The target was a YopX domain-containing protein from Clostridium botulinum. Its site combined a stretch of strand, the neighbouring loops and a helix near the C-terminus, and the binder was a nanobody.

Target sequence: MRKIKFRAWDKIDEKIREVTLIDFEYKKVKLLNDYTDESYLRNFEEVILLEYTGLKDVNNKEFYEGDILHIEIKDKKIKNKIIASSNEVVEHKGYKFGVVWGGHRDFIGLDGFYNTTFKVIGNVYEDSKLLQEG

Starting nanobody: QVQLQESGGGLVQAGGSLRLSCAASGITIDNGIMAWYRQTPGKQRERIAIILKKGSTSYVDSVKGRFTISRDDAKNTMYLQMNSLIPEDTAVYYCNLLGTYEGSLRGFWGRGTQVTVSS

The predicted pose of the binder on its target:
């Protein structure tokens, strides 16, 4: 079975939470509070759902919509030479997860990067200052 | 259709002030993350200020203490107050919204407004 999972920005508590259940009939989302080990409900309009991309970063960390990636494009021939880098937010546009990249700020699907590493360094809701550097 | 429209740019003497506005239509900014970027010819766009919600802001060092980002969700508008302007602030300023549109997290851009600071 394909791995389908979400995190959520809880607009009320202002925290990123693991989603344990989505109830489409009653339009509820069940969230897990890691600190209390308790689950609770939110209405659909009280959260922003953040989809798992199906991808892992260079450290095997699974990453989601809204995560901030440190992206490094490497030289084809010179080992470990970084030719471009930036911190960008994972977006979901059309059928692809991707980032806005480069001087023209075009959306590029994650599958359109070559000789590139991705590293999760945070998320846009809790760590937005990281976008100032990239 | 989503549109972001910047306004308030223009020519100003060094030491002066300007207030930029970014009005959104076709999407509410209410739960979005908004930012101001600027770009000088031949250079990449620079992200200079970010606002998640009222009071949750971040700035690059070159504008910190001089520029203030704010938002009025009831008016669906973001602002940039620019004080103590210097010629190095001359650029096209772009509004950016990262928001949920049709169930997905997506970024939107305005067309930009020119700011020119004369010495």
């Amino acid at each position: 079975m394909r791995k389908i999972k979400f995190r959520a920005w809880d607009k009320i508590d202002e925290k990123i939470r693991e989603v344990t259940l989505i109830d489409f009939e009653y339009k509820k989302v069940k969230l897990l509070n890691d600190y209390t080990d308790e689950s609770y409900l939110r209405n659909f309009e009280e959260v922003i759902l953040l989809e798992y991309t199906g991808l892992k970063d260079v450290n095997n960390k699974e990453f989601y919509e809204g995560d901030i990636l440190h992206i490094e494009i490497k030289d084809k021939k010179i080992k470990n030479k970084i030719i471009a880098s930036s911190n960008e937010v994972v977006e979901h546009k059309g059928y692809k997860f991707g980032v806005v990249w480069g001087g023209h700020r075009d959306f590029i699907g994650l599958d359109g990067f070559y000789n590139t590493t991705f590293k999760v360094i945070g998320n846009v809701y809790e760590d937005s200052k990281l976008l100032q550097e990239g | 259709q989503v549109q972001l429209q910047e306004s308030g740019g223009g020519l100003v003497q060094a030491g002066g002030s300007l207030r930029l506005s970014c009005a959104a239509s076709g999407i509410t900014i209410d739960n979005g993350i908004m930012a101001w970027y600027r770009q000088t010819p031949g250079k990449q766009r620079e992200r200079i200020a970010i606002i998640l919600k009222k009071g949750s802001t971040s700035y690059v060092d070159s504008v910190k203490g001089r520029f203030t980002i704010s938002r009025d969700d009831a008016k669906n508008t973001m602002y940039l107050q620019m004080n103590s302007l210097i010629p190095e602030d001359t650029a096209v300023y772009y509004c950016n919204l990262l928001g949920t549109y049709e169930g997905s997290l997506r970024g939107f851009w305005g067309r930009g407004t020119q700011v020119t600071v004369s010495s």

Every structure and binding effect described here was predicted by computation, not measured. Residues are numbered sequentially along each chain, without an antibody numbering scheme.

In the starting model, the nanobody's CDR3 lay along target V89 to K93, its CDR2 met the target helix around S128 to Q132, and its framework leaned on target G103 and R105. Each mutant was made from and compared with the reference, meaning the best design so far.

## Mutant 1: T100W

The CDR3 edit T100W was predicted to impair binding severely. The threonine had only grazed target I48, and with tryptophan the nanobody could not be placed reliably. There may have been too little room for a large ring.

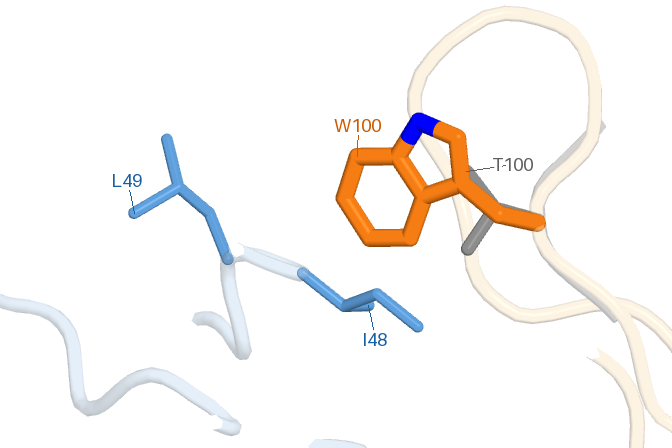
Binder T100W is shown near target I48 and L49, with the old side chain gray, the new one orange and target residues blue. Here and below, any dashes link polar atoms that lie close in one sampled model; the discussion ignores those that don't recur across predictions.

## Mutant 2: L52S+R106N

L52S+R106N ranked far worse than the reference. In CDR2, L52 had rested against target Y125 and S128, while R106 in CDR3 lay against the similarly charged target K93. The mutant had no dependable pose. Serine could have removed useful hydrophobic surface, but the two edits were not tested separately.

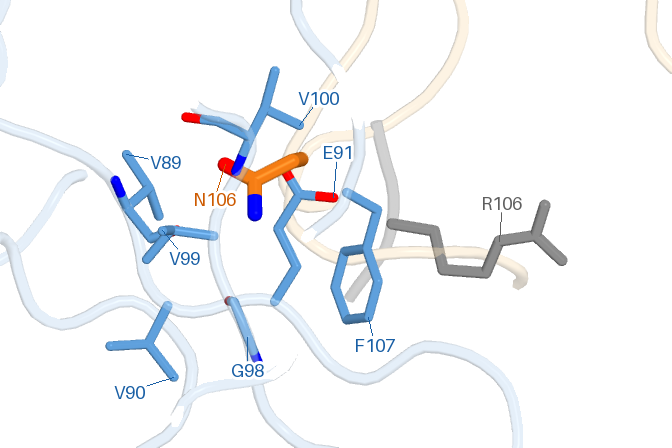
Binder R106N is overlaid on the earlier design's pose, near target V89, E91 and V100.

## Mutant 3: L52F+S58N+Y59R

With L52F+S58N+Y59R, all in CDR2, the nanobody was predicted to bind much worse. Besides changing the packed leucine, these edits replaced S58, which had touched target K129 and hydrogen-bonded to target Q132, and Y59, which had just brushed Q132. No trustworthy complex emerged to show which change was responsible.

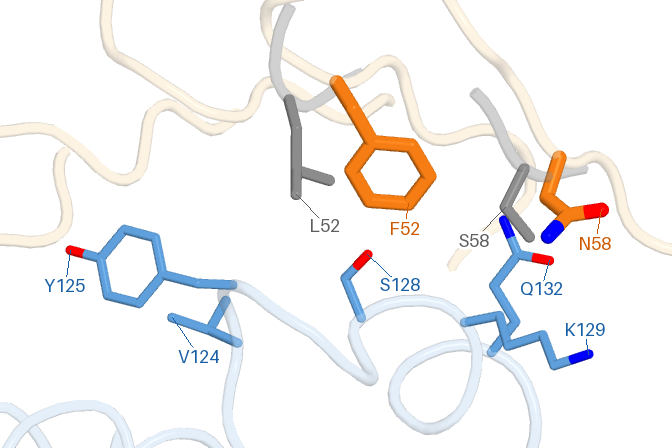
Binder L52F and S58N appear with target Y125, S128, K129 and Q132.

## Mutant 4: L52F+S104G

Combining L52F+S104G also ranked far worse. S104 in CDR3 had packed against target H92 and hydrogen-bonded to it. Glycine removed that side chain, while phenylalanine added bulk where the binder had met target Y125 and S128. The resulting pose was uncertain, and this mutant alone could not separate the two effects.

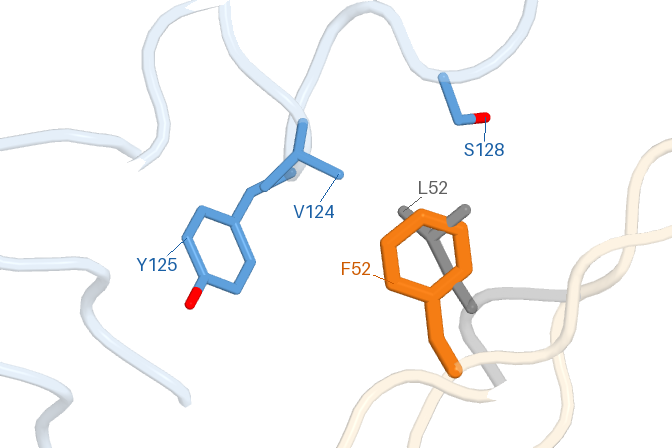
Binder L52F is shown beside target V124, Y125 and S128.

## Mutant 5: T100W+R106K

The CDR3 pair T100W+R106K was predicted to impair binding greatly. Lysine preserved the positive charge that had sat near target K93, and tryptophan again enlarged the side chain near target I48. The nanobody found no convincing placement. Because T100W had done the same alone, little could be learned about lysine.

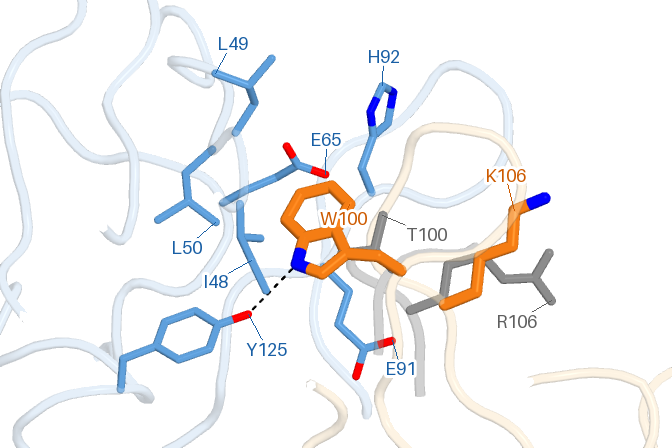
Binder T100W+R106K is drawn with target I48, E65, E91 and H92.

## Mutant 6: S104A+R106K

S104A+R106K was predicted to bind far worse, leaving the starting design as the reference. Alanine lacked the serine hydroxyl that had faced target H92, and lysine replaced arginine's flat guanidinium group with an amine. Without a reliable pose, the contacts did not explain why such conservative changes cost so much.

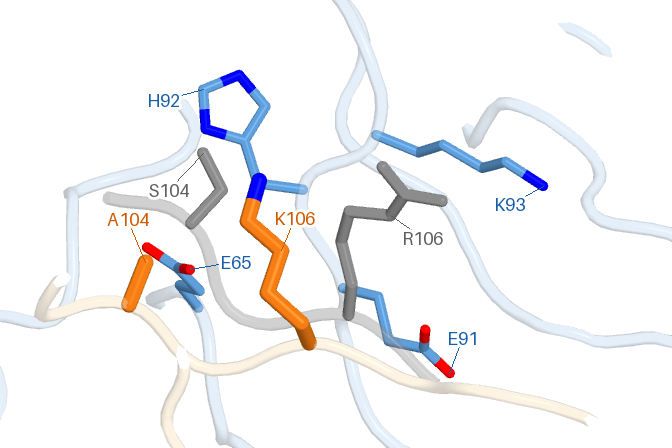
Binder S104A+R106K appears among target E65, E91, H92 and K93.

## Mutant 7: S104G

On its own, S104G was predicted to improve binding, and this mutant became the reference. The hydrogen bond to target H92 disappeared, and glycine only skimmed target E65 and H92, so contacts did not account for the gain. Glycine may have let the loop bend in a way that serine and alanine disfavor. The result also pointed to L52F as the damaging edit in mutant 4.

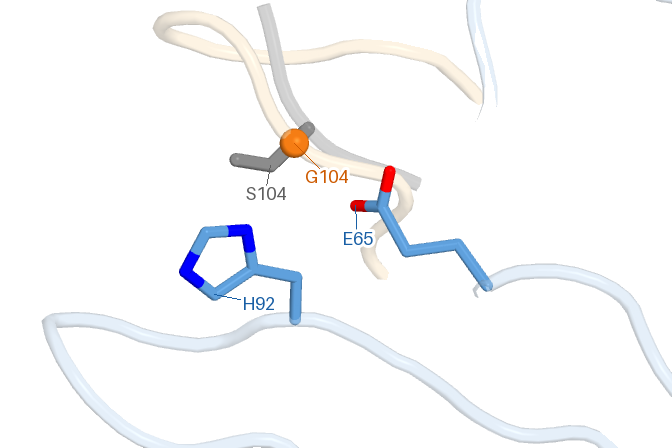
Binder S104G is shown next to target E65 and H92.

## Mutant 8: R106Q

R106Q left the ranking essentially unchanged and was not kept. Arginine had lain against target H92 and K93, whereas neutral glutamine retained the K93 contact without the like-charge pairing. Either that repulsion was mild, or relieving it was offset by losing contact with H92.

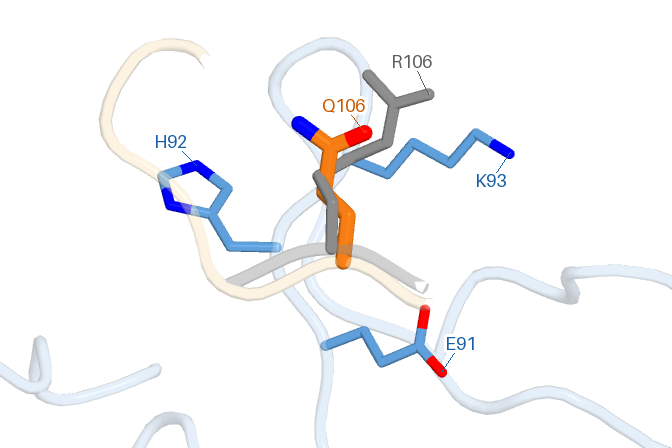
Binder R106Q is drawn beside target E91, H92 and K93.

## Mutant 9: L98M+G107M

L98M+G107M, both in CDR3, ranked far worse. L98 had nestled against target V89, E91 and V124, and the backbone of G107 had hydrogen-bonded to E91. The mutant could not be positioned with confidence. Two long methionines may have crowded this part of the strand, although either edit could have been responsible.

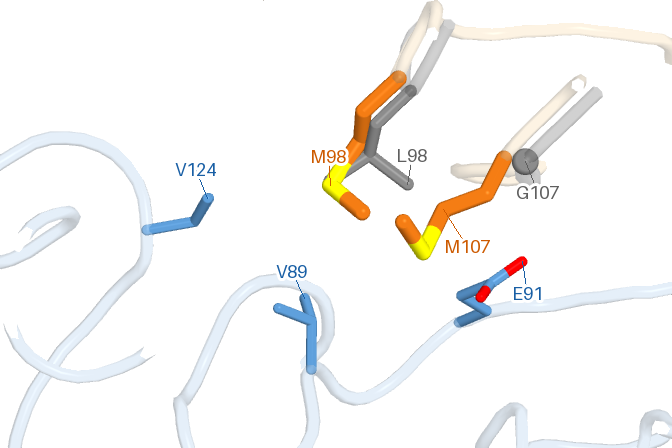
Binder L98M+G107M appears with target V89, E91 and V124.

## Mutant 10: T100A+R106Q+G107T

T100A+R106Q+G107T was predicted to bind far better, and all three edits entered the reference. A100 now packed against target I48, and Q106 touched target K93 without bringing a positive charge. T107 kept the backbone hydrogen bond to target E91, added a side-chain bond to it and rested on target V100. Threonine offers both a hydroxyl and a methyl group, which plausibly suited this mixed surface.

Elsewhere, binder Y37 gained contact with target R105, and binder R45 formed a backbone hydrogen bond with target G103. Binder L52 traded target Y125 for S128, binder I33 also left Y125, and binder N31 lost its hydrogen bond to target K11. Since R106Q alone had been neutral, the gain probably involved one or both of the other edits.

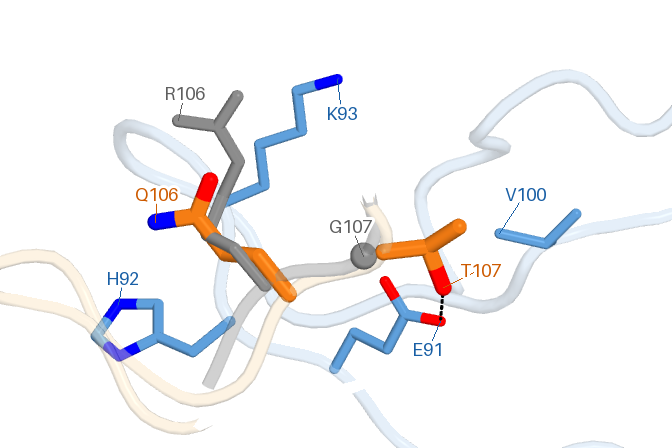
Binder R106Q and G107T are shown with target E91, H92, K93 and V100.

## Mutant 11: K53V+G99N

K53V+G99N ranked better and was carried forward as the reference. K53 in CDR2 had by then only brushed target W9 and E14, and valine made no lasting contact. Position 99 in CDR3 had no steady target contact before or after. The backbone of binder T57 gained a hydrogen bond to target Q132, while binder N31 and I33 lost their packing on target K11 and V124, respectively. The benefit may have come indirectly through loop shape, and could not be assigned to either edit.

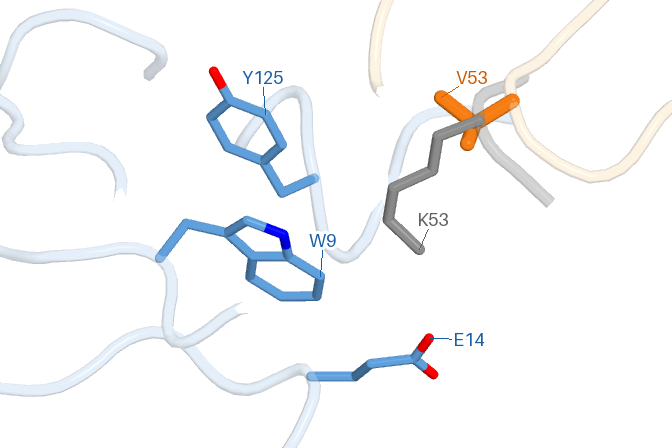
Binder K53V is drawn near target W9, E14 and Y125.

## Mutant 12: A100F+G103I

The CDR3 edits A100F+G103I were predicted to impair binding sharply. A100 had fitted against target I48, and binder G103 had scarcely reached target H92. No dependable pose remained. The result echoed T100W, suggesting limited room at position 100, though isoleucine might also have restricted the loop.

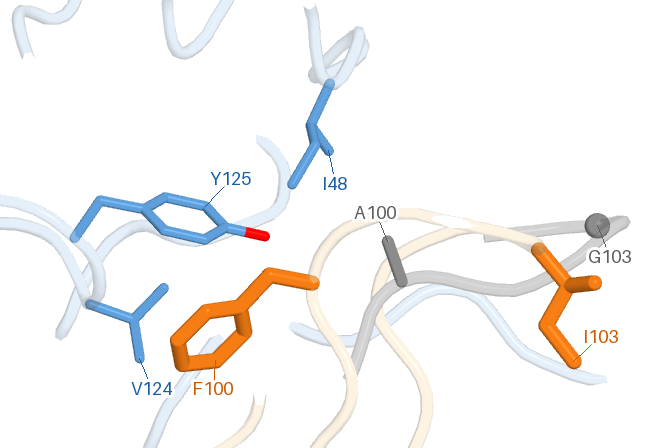
Binder A100F+G103I is overlaid on the earlier design's pose, with target I48, V124 and Y125.

## Mutant 13: A100T+Q106R+T107G

Restoring three starting residues with A100T+Q106R+T107G ranked far worse. Contact with target I48 faded, positive charge returned beside target K93, and position 107 kept only its backbone bond to target E91. The framework contacts gained in mutant 10 also vanished. Renewed contacts with target K11, V124 and Y125 evidently did not compensate, supporting the value of A100, Q106 and T107 as a group.

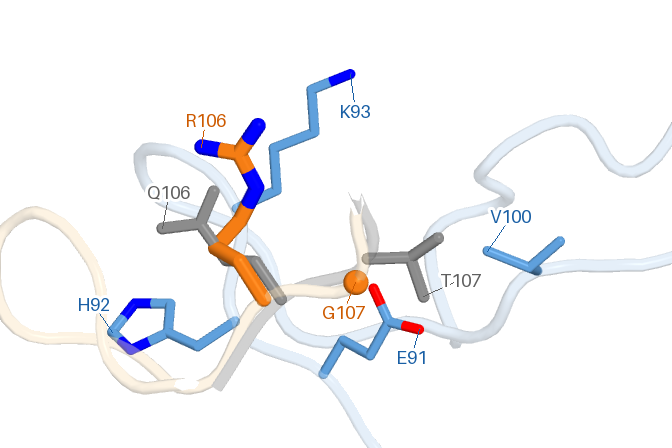
Binder Q106R and T107G appear beside target E91, H92, K93 and V100.

## Mutant 14: G103D

With G103D in CDR3, the nanobody was predicted to bind worse. Where glycine had hardly touched target H92, aspartate made a backbone hydrogen bond to it, and also packed on target G94 and bonded to its backbone. However, the pose shifted. Binder N31 and I33 regained contacts, but binder Y37, R47 and L52 lost interactions with target R105, L131 and K129, respectively. The local gains seem to have cost a better fit elsewhere.

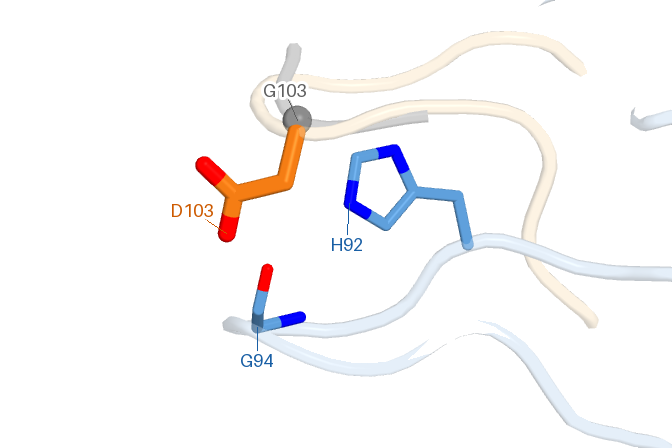
Binder G103D is shown with target H92 and G94.

## Mutant 15: S58Y+L98G

S58Y+L98G was predicted to bind much worse. S58 had sat against target Q132, and L98 had covered target V89 and E91. The mutant's placement was unreliable, so crowding at the helix by tyrosine and lost packing on the strand both remained possible causes.

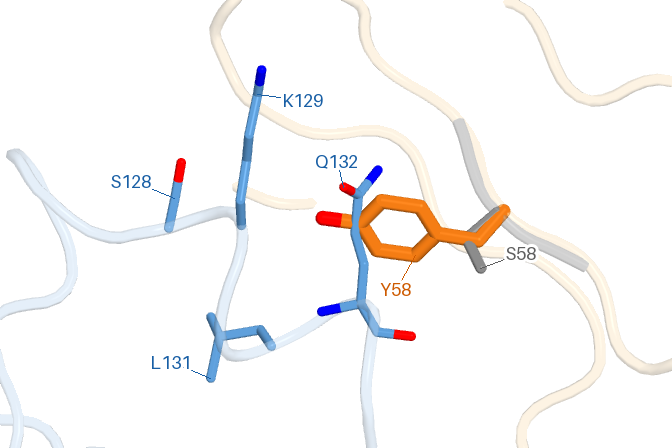
Binder S58Y is overlaid on the earlier design's pose, beside target S128, K129, L131 and Q132.

## Mutant 16: N99G+Q106R+T107G

The reversions N99G+Q106R+T107G ranked far worse. They removed the threonine that had engaged target E91 and V100, restored the charge that had faced target K93, and replaced N99, which had no steady contact. No convincing complex resulted. A100 was still present, so it was apparently insufficient without these neighbours.

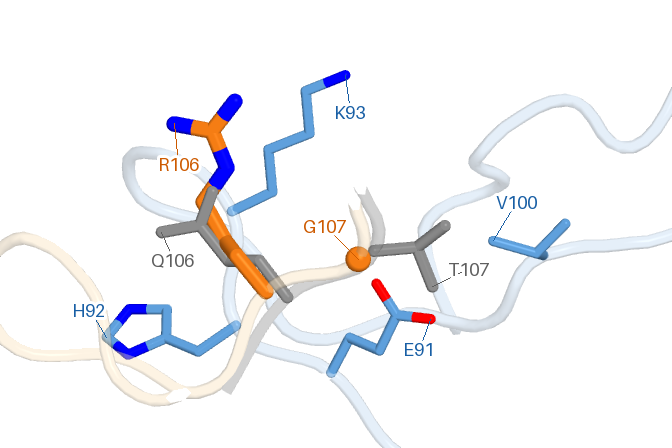
Binder Q106R and T107G are drawn with target E91, H92, K93 and V100.

## The best design and its lessons

Mutant 11 was the best overall. It carried K53V+G99N+T100A+S104G+R106Q+G107T, ranked far better than the start and had a confidently predicted interface.

Final nanobody: QVQLQESGGGLVQAGGSLRLSCAASGITIDNGIMAWYRQTPGKQRERIAIILVKGSTSYVDSVKGRFTISRDDAKNTMYLQMNSLIPEDTAVYYCNLLNAYEGGLQTFWGRGTQVTVSS

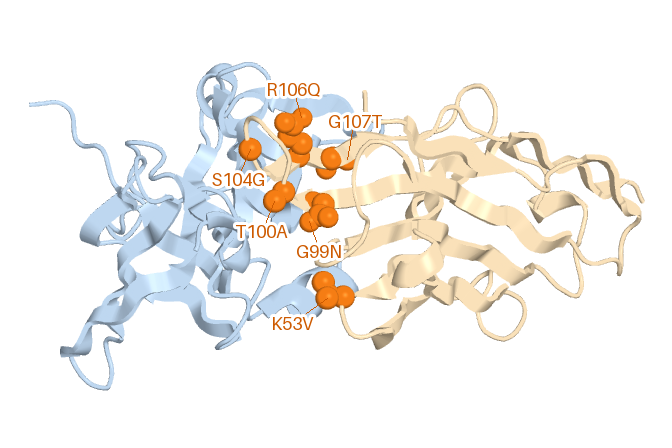
The whole final complex is shown with the target pale blue, the binder pale orange and the side chains that differ from the start as orange spheres.

The predictions favored a CDR3 fitted closely along the target strand. Binder L98 supplied hydrophobic packing on target V89 and E91, while binder L105 held target E65 and H92 through backbone hydrogen bonds. The preferred combination placed a small alanine at 100 against target I48, a neutral glutamine at 106 beside target K93, and a threonine at 107 between target E91 and V100. Glycine was favored at binder 103 and 104, and V53 with N99 helped as a pair without steady target contact.

On the target helix, the favored design kept aliphatic I50 and L52, with small polar S56, T57 and S58 around target Q132. Binder K54 formed a salt bridge with target E14. The framework also carried part of the interface, although it was never edited: Y37 and W109 met target R105, Q44 and R45 met target G103, and R47 bonded to the backbone of target L131.

The predictions argued against aromatic bulk at binder 52 or 100 and against aspartate at binder 103. Replacing L98 or S58 was also disfavored, though tested only alongside other edits. Extra hydrogen bonds were a poor guide on their own, since the predictions favored them only when the rest of the interface also fitted well.